Client: One glutamate stands out on a target helix, ringed by the antibody's arginine, tyrosines and phenylalanine. The target is a carboxymuconolactone decarboxylase-like domain-containing protein from unclassified Betaproteobacteria.

Target sequence: MEYEERIKRGYDICNQLGRHTSEHQRELYPELHALTIGHLFGDIWSRPHLSLREREMITLATNIALARPVGNHSHYRSAMKLGISKEQIMELIIQVGHYAGWPTIALAARQFAEVLKEDAEQDKGPSSYR

Starting antibody Fv: VH: EVQLVESGGGLVQPKGSLKLSCAASGFTFSDYAMNWVRQAPGKGLEWVARIYDKGDDGVTYYADSVKDRFTISRDDSQSMLYLQMNNLKTEDTAMYYCVRGYFDYWGQGTSVTVSS VL: DIQMTQSPASLSASVGETVTITCRASGNIEKYLAWFQQKQGKSPQLLVYNADNLADGVPSRFSGSGSGTQYSLKINSLQPEDFGSYYCQHNYRLPFTFGGGTKLEIK

Predicted starting complex, target first:
């Protein structure tokens, strides 16, 4: 089935990214769940020519540049799951911030520090995707 | 071995209140969403309420038939699930079951009778 | 809300027969459909989840099938322990709802 196949592919991608999938979202908003898991992760993140690592770096860079107040914690965790080092993530913040502005650096650095503090004892991310 | 043991049922008058408890053991309680399901005498099953695990911020949801009268809650440190039932009606008379997650384990039930 | 229409409401069959119970959902539930067995005086037990997966310990004579809005539970070669009530339930979207039940009786 197209739905089942896309959802399964999306969960496989989420598992590779170490992303928590919300039972509440699926049960309350199954159409949004299908778009997020089935389409965003199942159809877009699964596309060729860019690796998951490259897609994660692009996503982080976009969210940092736009000063997103939510959604980045899970992407920092996914980046580390994909083997992007803490040092590389800090270089990404520095690089993006020098084109997006210093307050963007401060926000991103704070969000990353929160992830590092919480990582060993927490549930899979406080937000699954944004 | 997963066990769910309900308690707190009994006879209560209309507009009265009652609090049900469910003691959970044999699994990591805090990782699971939990439900109450009820069955009126000689009738079918009705889902009543659901409370999510910490990963979904403990959000609660209710069937329309009990909304604003019942409150589901949990104590993860004690592995306890609760159902506070207020403003009870005769149609709330049922066996109440504590049920894990996607309904894979059920308690034995506790009986609630609402009659004047 | 999605409503589950279960049929038949009651069914008589002999040991060794094959029976089929059906559920229709009022909207597409994408195979988020479970089947439960309830023996007289006991709690329900999960038989099938996600339309066609047997729960642990359930005999292979039980099978689930279906997609979209139409689902079935099939019991091959009925045994004495299979008599009781059967319920379908969807968990696709809140609120979760059960079918009206099927009482399976010995002929």
């Amino acid at each position: 089935m197209e739905y089942e196949e896309r959802i399964k592919r999306g969960y496989d991608i989420c598992n590779q990214l170490g992303r928590h999938t919300s039972e509440h979202q699926r049960e309350l908003y199954p159409e949004l769940h299908a778009l997020t898991i089935g389409h965003l992760f199942g159809d877009i993140w699964s596309r060729p020519h860019l690796s998951l690592r490259e897609r994660e770096m692009i996503t982080l860079a976009t969210n940092i540049a736009l000063a997103r107040p939510v959604g980045n914690h899970s992407h920092y965790r996914s980046a580390m799951k994909l083997g992007i080092s803490k040092e590389q993530i800090m270089e990404l913040i520095i690089q993006v911030g020098h084109y997006a502005g210093w307050p963007t650096i401060a926000l991103a650095a704070r969000q990353f520090a929160e992830v590092l503090k919480e990582d060993a004892e927490q549930d899979k991310g406080p937000s699954s995707y944004r | 071995e997963v066990q769910l043991v309900e308690s707190g049922g009994g006879l209560v008058q209309p507009k009265g209140s009652l609090k049900l408890s469910c003691a959970a053991s044999g699994f990591t309680f805090s990782d699971y969403a939990m439900n109450w399901v009820r069955q009126a005498p000689g009738k079918g099953l009705e889902w009543v309420a659901r409370i999510y695990d910490k990963g979904d911020d403990g959000v609660t949801y209710y069937a329309d038939s009990v909304k604003d009268r019942f409150t589901i809650s949990r104590d993860d440190s004690q592995s306890m699930l609760y159902l506070q039932m207020n403003n009870l009606k005769t149609e709330d008379t049922a066996m109440y079951y504590c049920v894990r997650g996607y309904f894979d384990y059920w308690g034995q039930g506790t009986s609630v009778t609402v009659s004047s | 809300d999605i409503q589950m229409t279960q049929s038949p409401a009651s069914l008589s069959a002999s040991v060794g027969e094959t029976v089929t119970i059906t559920c229709r959902a009022s909207g597409n539930i994408e195979k988020y459909l479970a089947w439960f067995q309830q023996k007289q005086g006991k709690s329900p037990q999960l038989l099938v989840y996600n339309a066609d997966n047997l729960a642990d310990g359930v005999p292979s004579r039980f099978s689930g099938s279906g997609s979209g809005t139409q689902y079935s539970l099939k019991i091959n070669s009925l045994q004495p322990e299979d008599f009781g009530s059967y319920y379908c339930q969807h968990n696709y979207r809140l609120p979760f709802t059960f079918g009206g039940g099927t009482k399976l009786e010995i002929k």

Consultant: That is Glu27, which shares salt bridges to VH Arg50 with nearby Glu23. Numbering is sequential along each chain, and residues without VH or VL belong to the target. All structures and outcomes here are computed predictions, not measurements. Each candidate is compared with the template, the best design so far.

Client: What does tryptophan in place of VL Asp52 do?

Consultant: The calculation disfavors it. This CDR-L2 aspartate has no stable target contact, and the tryptophan cannot be placed reliably, so the cause is unclear.

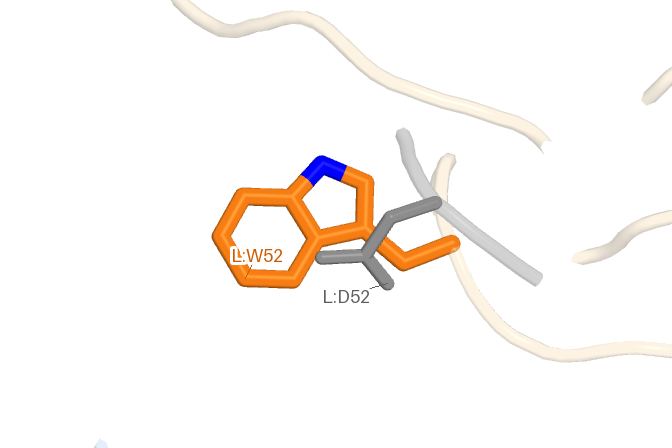
Tryptophan in place of VL Asp52, with no target residue close enough to draw; close-ups show old side chains gray, new ones orange and target residues blue. Throughout, dashed lines are the polar contacts of just the one model drawn; some don't hold up in repeat predictions, and the text doesn't count them.

Client: And threonine in place of VH Asp31?

Consultant: That is computed to be favorable and enters the template. The CDR-H1 aspartate makes no lasting contact, whereas threonine rests against Gln122, perhaps helped by its methyl group. VL Asn50 also gains a hydrogen bond to the Tyr129 backbone.

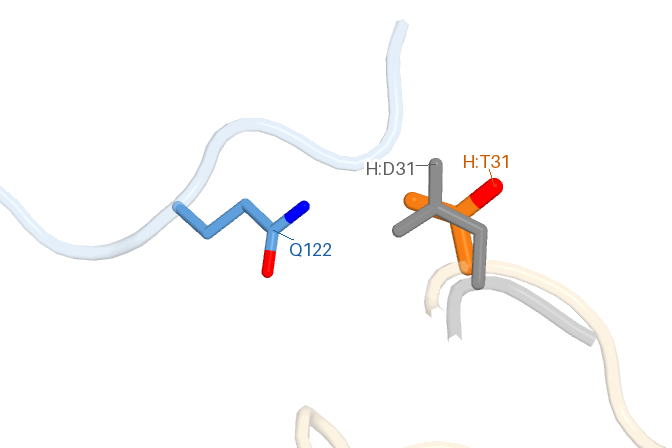
Threonine in place of VH Asp31, with Gln122.

Client: How about histidine in place of VL Lys31?

Consultant: It is disfavored, so lysine stays. In CDR-L1, lysine forms a salt bridge with Glu4. Histidine touches and hydrogen-bonds to Glu4, but being mostly neutral it probably offers less attraction.

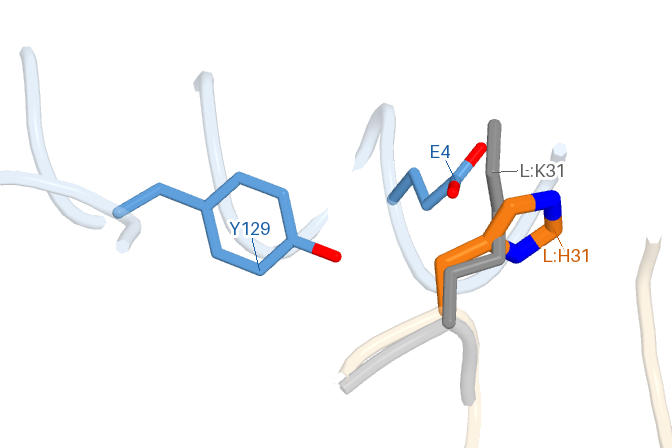
Histidine in place of VL Lys31, with Glu4 and Tyr129.

Client: Suppose VL takes histidine in place of Lys31, tryptophan in place of Asp52, glutamate in place of Asn53 and serine in place of Asn91.

Consultant: The calculation favors the set, and all four carry forward. The pose shifts. VL His31 leaves Glu4 to nestle against Tyr3, Ile7 and Tyr11, hydrogen-bonding to both tyrosines. VL Trp52 now lies across Tyr3, Glu4, Ile7 and Lys8, and VL Glu53 grazes Lys8. In CDR-L3, VL Ser91 keeps its backbone hydrogen bond to Arg26 and adds one from its side chain. The histidine and tryptophan, each disfavored alone, seem to suit this partly hydrophobic helix face in the new pose, though no single replacement can take the credit.

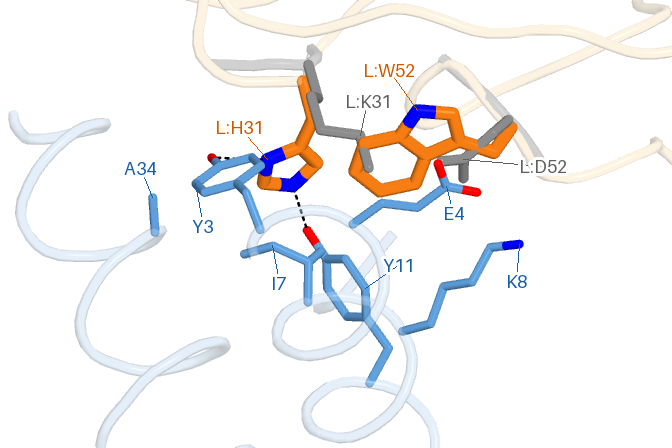
Histidine in place of VL Lys31 and tryptophan in place of VL Asp52, with the old binder overlaid on the new pose beside Tyr3, Glu4, Ile7, Lys8, Tyr11 and Ala34.

Client: What about leucine in place of VL Glu30?

Consultant: It is computed to be favorable and is kept. The CDR-L1 glutamate hydrogen-bonds to Tyr3 and touches Ala34; leucine instead leans on Pro30 and Glu31. A nonpolar side chain plausibly suits the proline ring and removes a negative charge near Glu31.

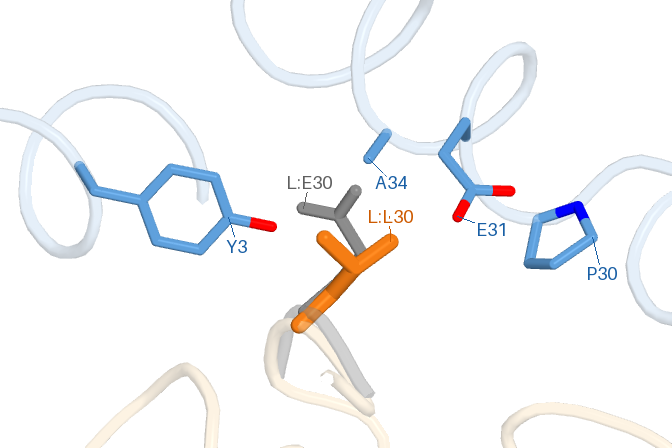
Leucine in place of VL Glu30, with Tyr3, Pro30, Glu31 and Ala34.

Client: Does phenylalanine in place of VL Tyr49 matter?

Consultant: The calculation is indifferent, and tyrosine stays. Either ring at this framework position sits against Arg130, suggesting that the hydroxyl adds little.

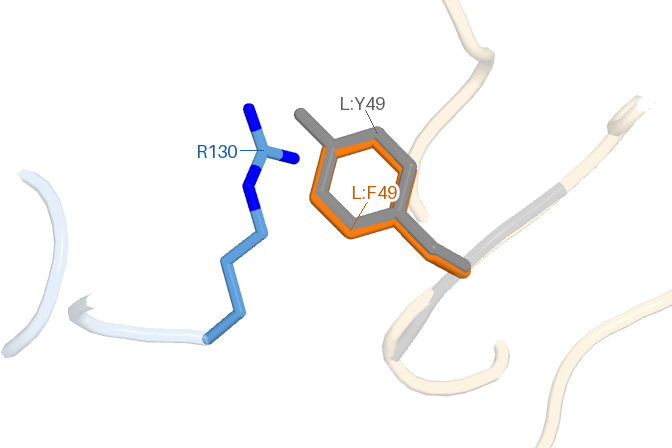
Phenylalanine in place of VL Tyr49, with Arg130.

Client: And valine in place of VL Leu33?

Consultant: It comes out about even, leaving the template unchanged. Neither residue holds a target contact from this CDR-L1 position. VL Leu30 loses touch with Pro30, and VL Ser67 with Tyr3, at no evident cost.

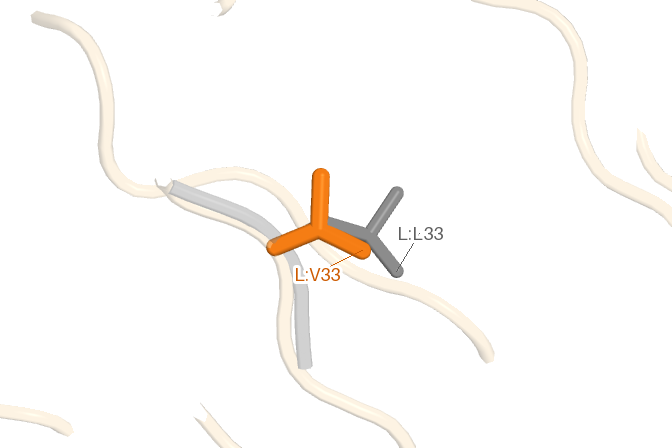
Valine in place of VL Leu33, with no target residue close enough to draw.

Client: Consider serine in place of VH Thr31, threonine in place of VH Tyr52, histidine in place of VL Tyr92 and tyrosine in place of VL Leu94.

Consultant: This candidate is disfavored and dropped. In CDR-H2, VH Tyr52 spans Glu23, His24 and Glu27 and hydrogen-bonds to Glu27; threonine only touches Glu27. VL His92 retains the hydrogen bond to Glu31 but loses the packing against Pro30 and Glu31. VH Ser31 gives up the threonine's contact, now with Lys124, and VH Arg50 loses its bridge to Glu23. VL Tyr94 gains a hydrogen bond to Glu27. Lost aromatic coverage may outweigh that gain, but the effects cannot be separated.

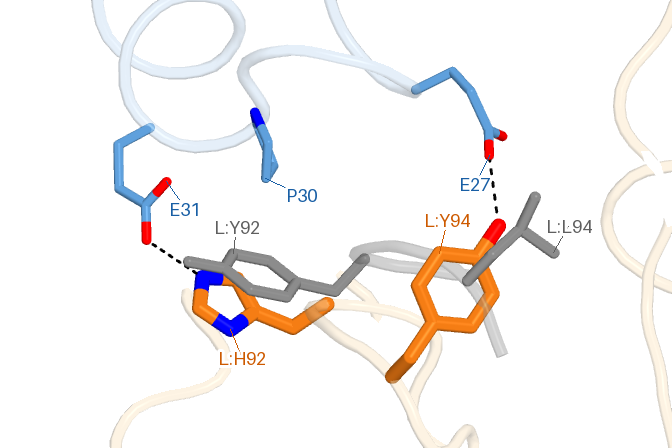
Histidine in place of VL Tyr92 and tyrosine in place of VL Leu94, with Glu27, Pro30 and Glu31.

Client: What of valine in place of VH Tyr32, glycine in place of VH Ala33 and asparagine in place of VL Arg93?

Consultant: Together they are computed to be favorable, and all join the template. Where alanine only brushes Glu23, VH Gly33 hydrogen-bonds to it through the backbone. VH Val32 grazes Glu23, whereas the tyrosine skims Gly125 and Pro126, and VL position 93 stays marginal to Glu27. VH Asp56 also gains a hydrogen bond to the Glu23 backbone. Smaller CDR-H1 side chains may let Glu23 approach, although none is tested alone.

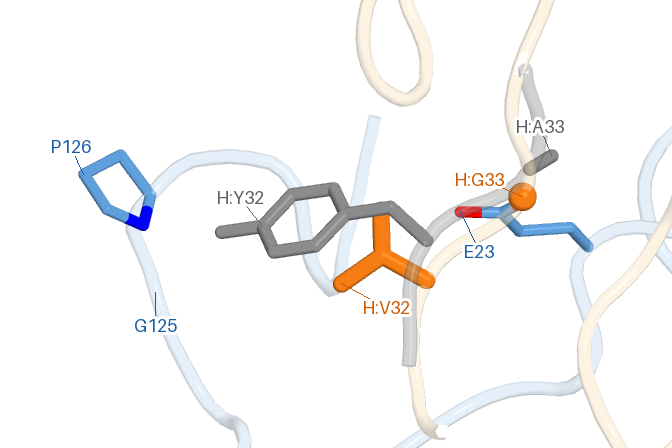
Valine in place of VH Tyr32 and glycine in place of VH Ala33, with Glu23, Gly125 and Pro126.

Client: How does tyrosine in place of VH Arg50 fare?

Consultant: The calculation strongly disfavors it, so arginine remains. Salt bridges from CDR-H2 to Glu23 and Glu27 give way to a hydrogen bond with Glu23, and VH Asp56 loses its hold on Ser22 and the Glu23 backbone. This acidic pair appears to need a positive partner.

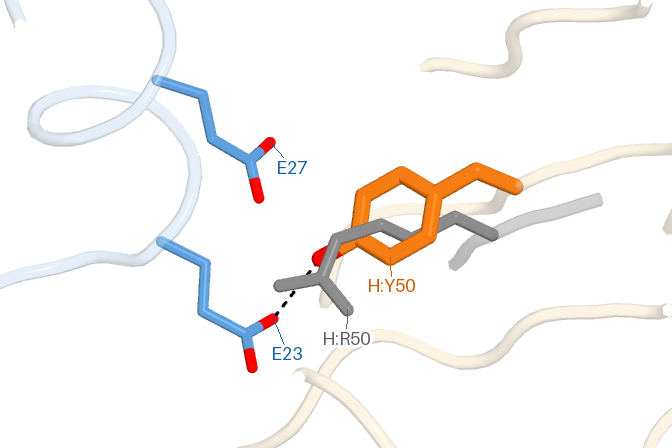
Tyrosine in place of VH Arg50, with Glu23 and Glu27.

Client: And going back to asparagine in place of VL Glu53?

Consultant: The computed result hardly moves, and glutamate stays. Glutamate lies against Lys8, while asparagine only skims Lys8 and Arg130, so the negative charge seems dispensable.

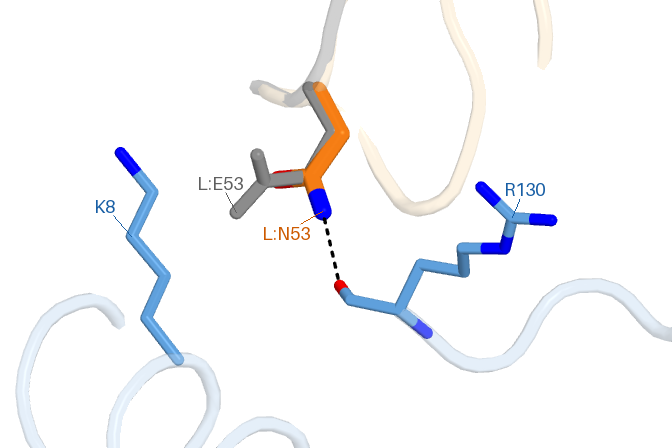
Asparagine in place of VL Glu53, with Lys8 and Arg130.

Client: What happens with histidine in place of VL Tyr49?

Consultant: It is neither favored nor disfavored, and is not adopted. The smaller ring scarcely reaches Arg130, which suggests that the tyrosine's contact there counts for little.

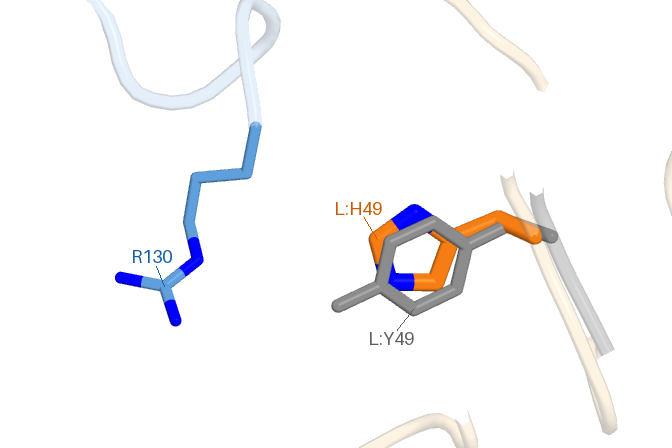
Histidine in place of VL Tyr49, with Arg130.

Client: And glutamate in place of VH Asp104?

Consultant: That is computed to be about neutral, so the template stands. Both acids only graze Arg130 from CDR-H3; the extra length brings no salt bridge.

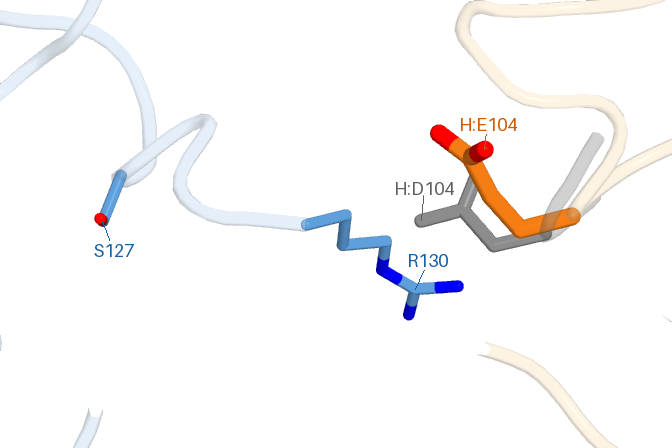
Glutamate in place of VH Asp104, with Ser127 and Arg130.

Client: What about aspartate in place of VH Thr31, glutamate in place of VH Tyr52, histidine in place of VH Asp104 and arginine in place of VL Ser91?

Consultant: The combination is computed to be unfavorable and is set aside. VH Glu52 still touches His24 but trades the tyrosine's packing and hydrogen bond for a negative charge beside Glu23 and Glu27. VL Arg91 keeps only the backbone bond to Arg26, VH positions 31 and 104 lose faint contacts, and VH Asp56 loses its bonds to the Glu23 and His24 backbones. Repulsion is a plausible cause, though not an isolated one.

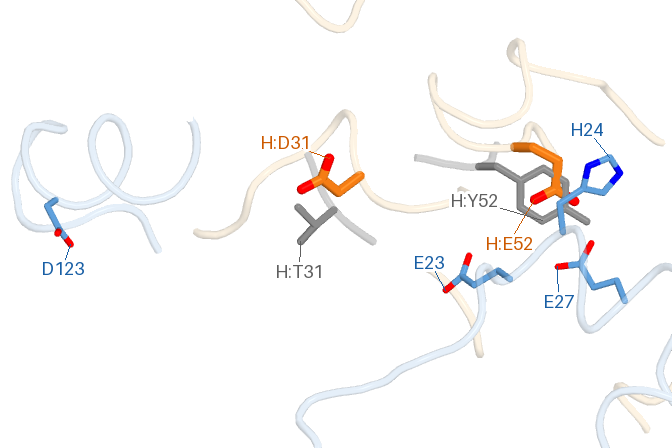
Glutamate in place of VH Tyr52 and aspartate in place of VH Thr31, with Glu23, His24, Glu27 and Asp123.

Client: Which design is best overall?

Consultant: The current template, which the calculation favors by a wide margin over the start, with a confidently predicted interface. It carries VH Thr31, Val32 and Gly33, and VL Leu30, His31, Trp52, Glu53, Ser91 and Asn93.

Final sequence: VH: EVQLVESGGGLVQPKGSLKLSCAASGFTFSTVGMNWVRQAPGKGLEWVARIYDKGDDGVTYYADSVKDRFTISRDDSQSMLYLQMNNLKTEDTAMYYCVRGYFDYWGQGTSVTVSS VL: DIQMTQSPASLSASVGETVTITCRASGNILHYLAWFQQKQGKSPQLLVYNAWELADGVPSRFSGSGSGTQYSLKINSLQPEDFGSYYCQHSYNLPFTFGGGTKLEIK

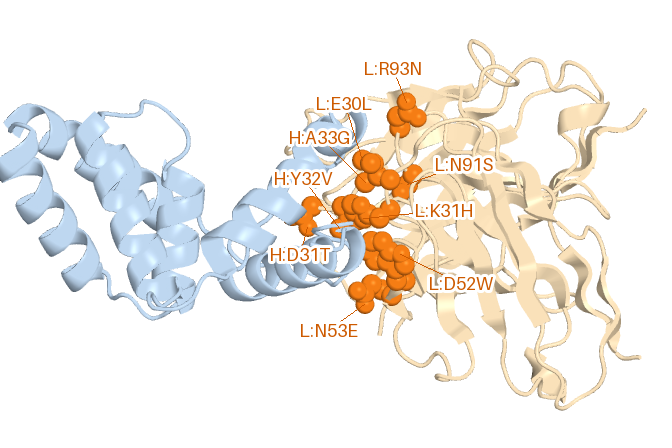
The final complex, target pale blue and binder pale orange, with side chains that differ from the start as orange spheres.

Client: So what does this target want from a binder?

Consultant: The predictions favor a positive charge at VH 50 facing Glu23 and Glu27, flanked by tyrosines at VH 52 and 102, with VH Asp56 hydrogen-bonding to Ser22 and the adjoining backbone. They favor nonpolar leucine at VL 30 and retain VL Tyr32 and Tyr92 around Pro30. As parts of combined replacements, they favor small residues at VH 32 and 33, rings at VL 31 and 52 against the Tyr3 to Tyr11 helix, and serine at VL 91 for Arg26. Positions bordering Arg130 tolerate the modest changes tried. Avoid tyrosine at VH 50 above all, and probably a small or acidic residue at VH 52, or either VL ring introduced alone.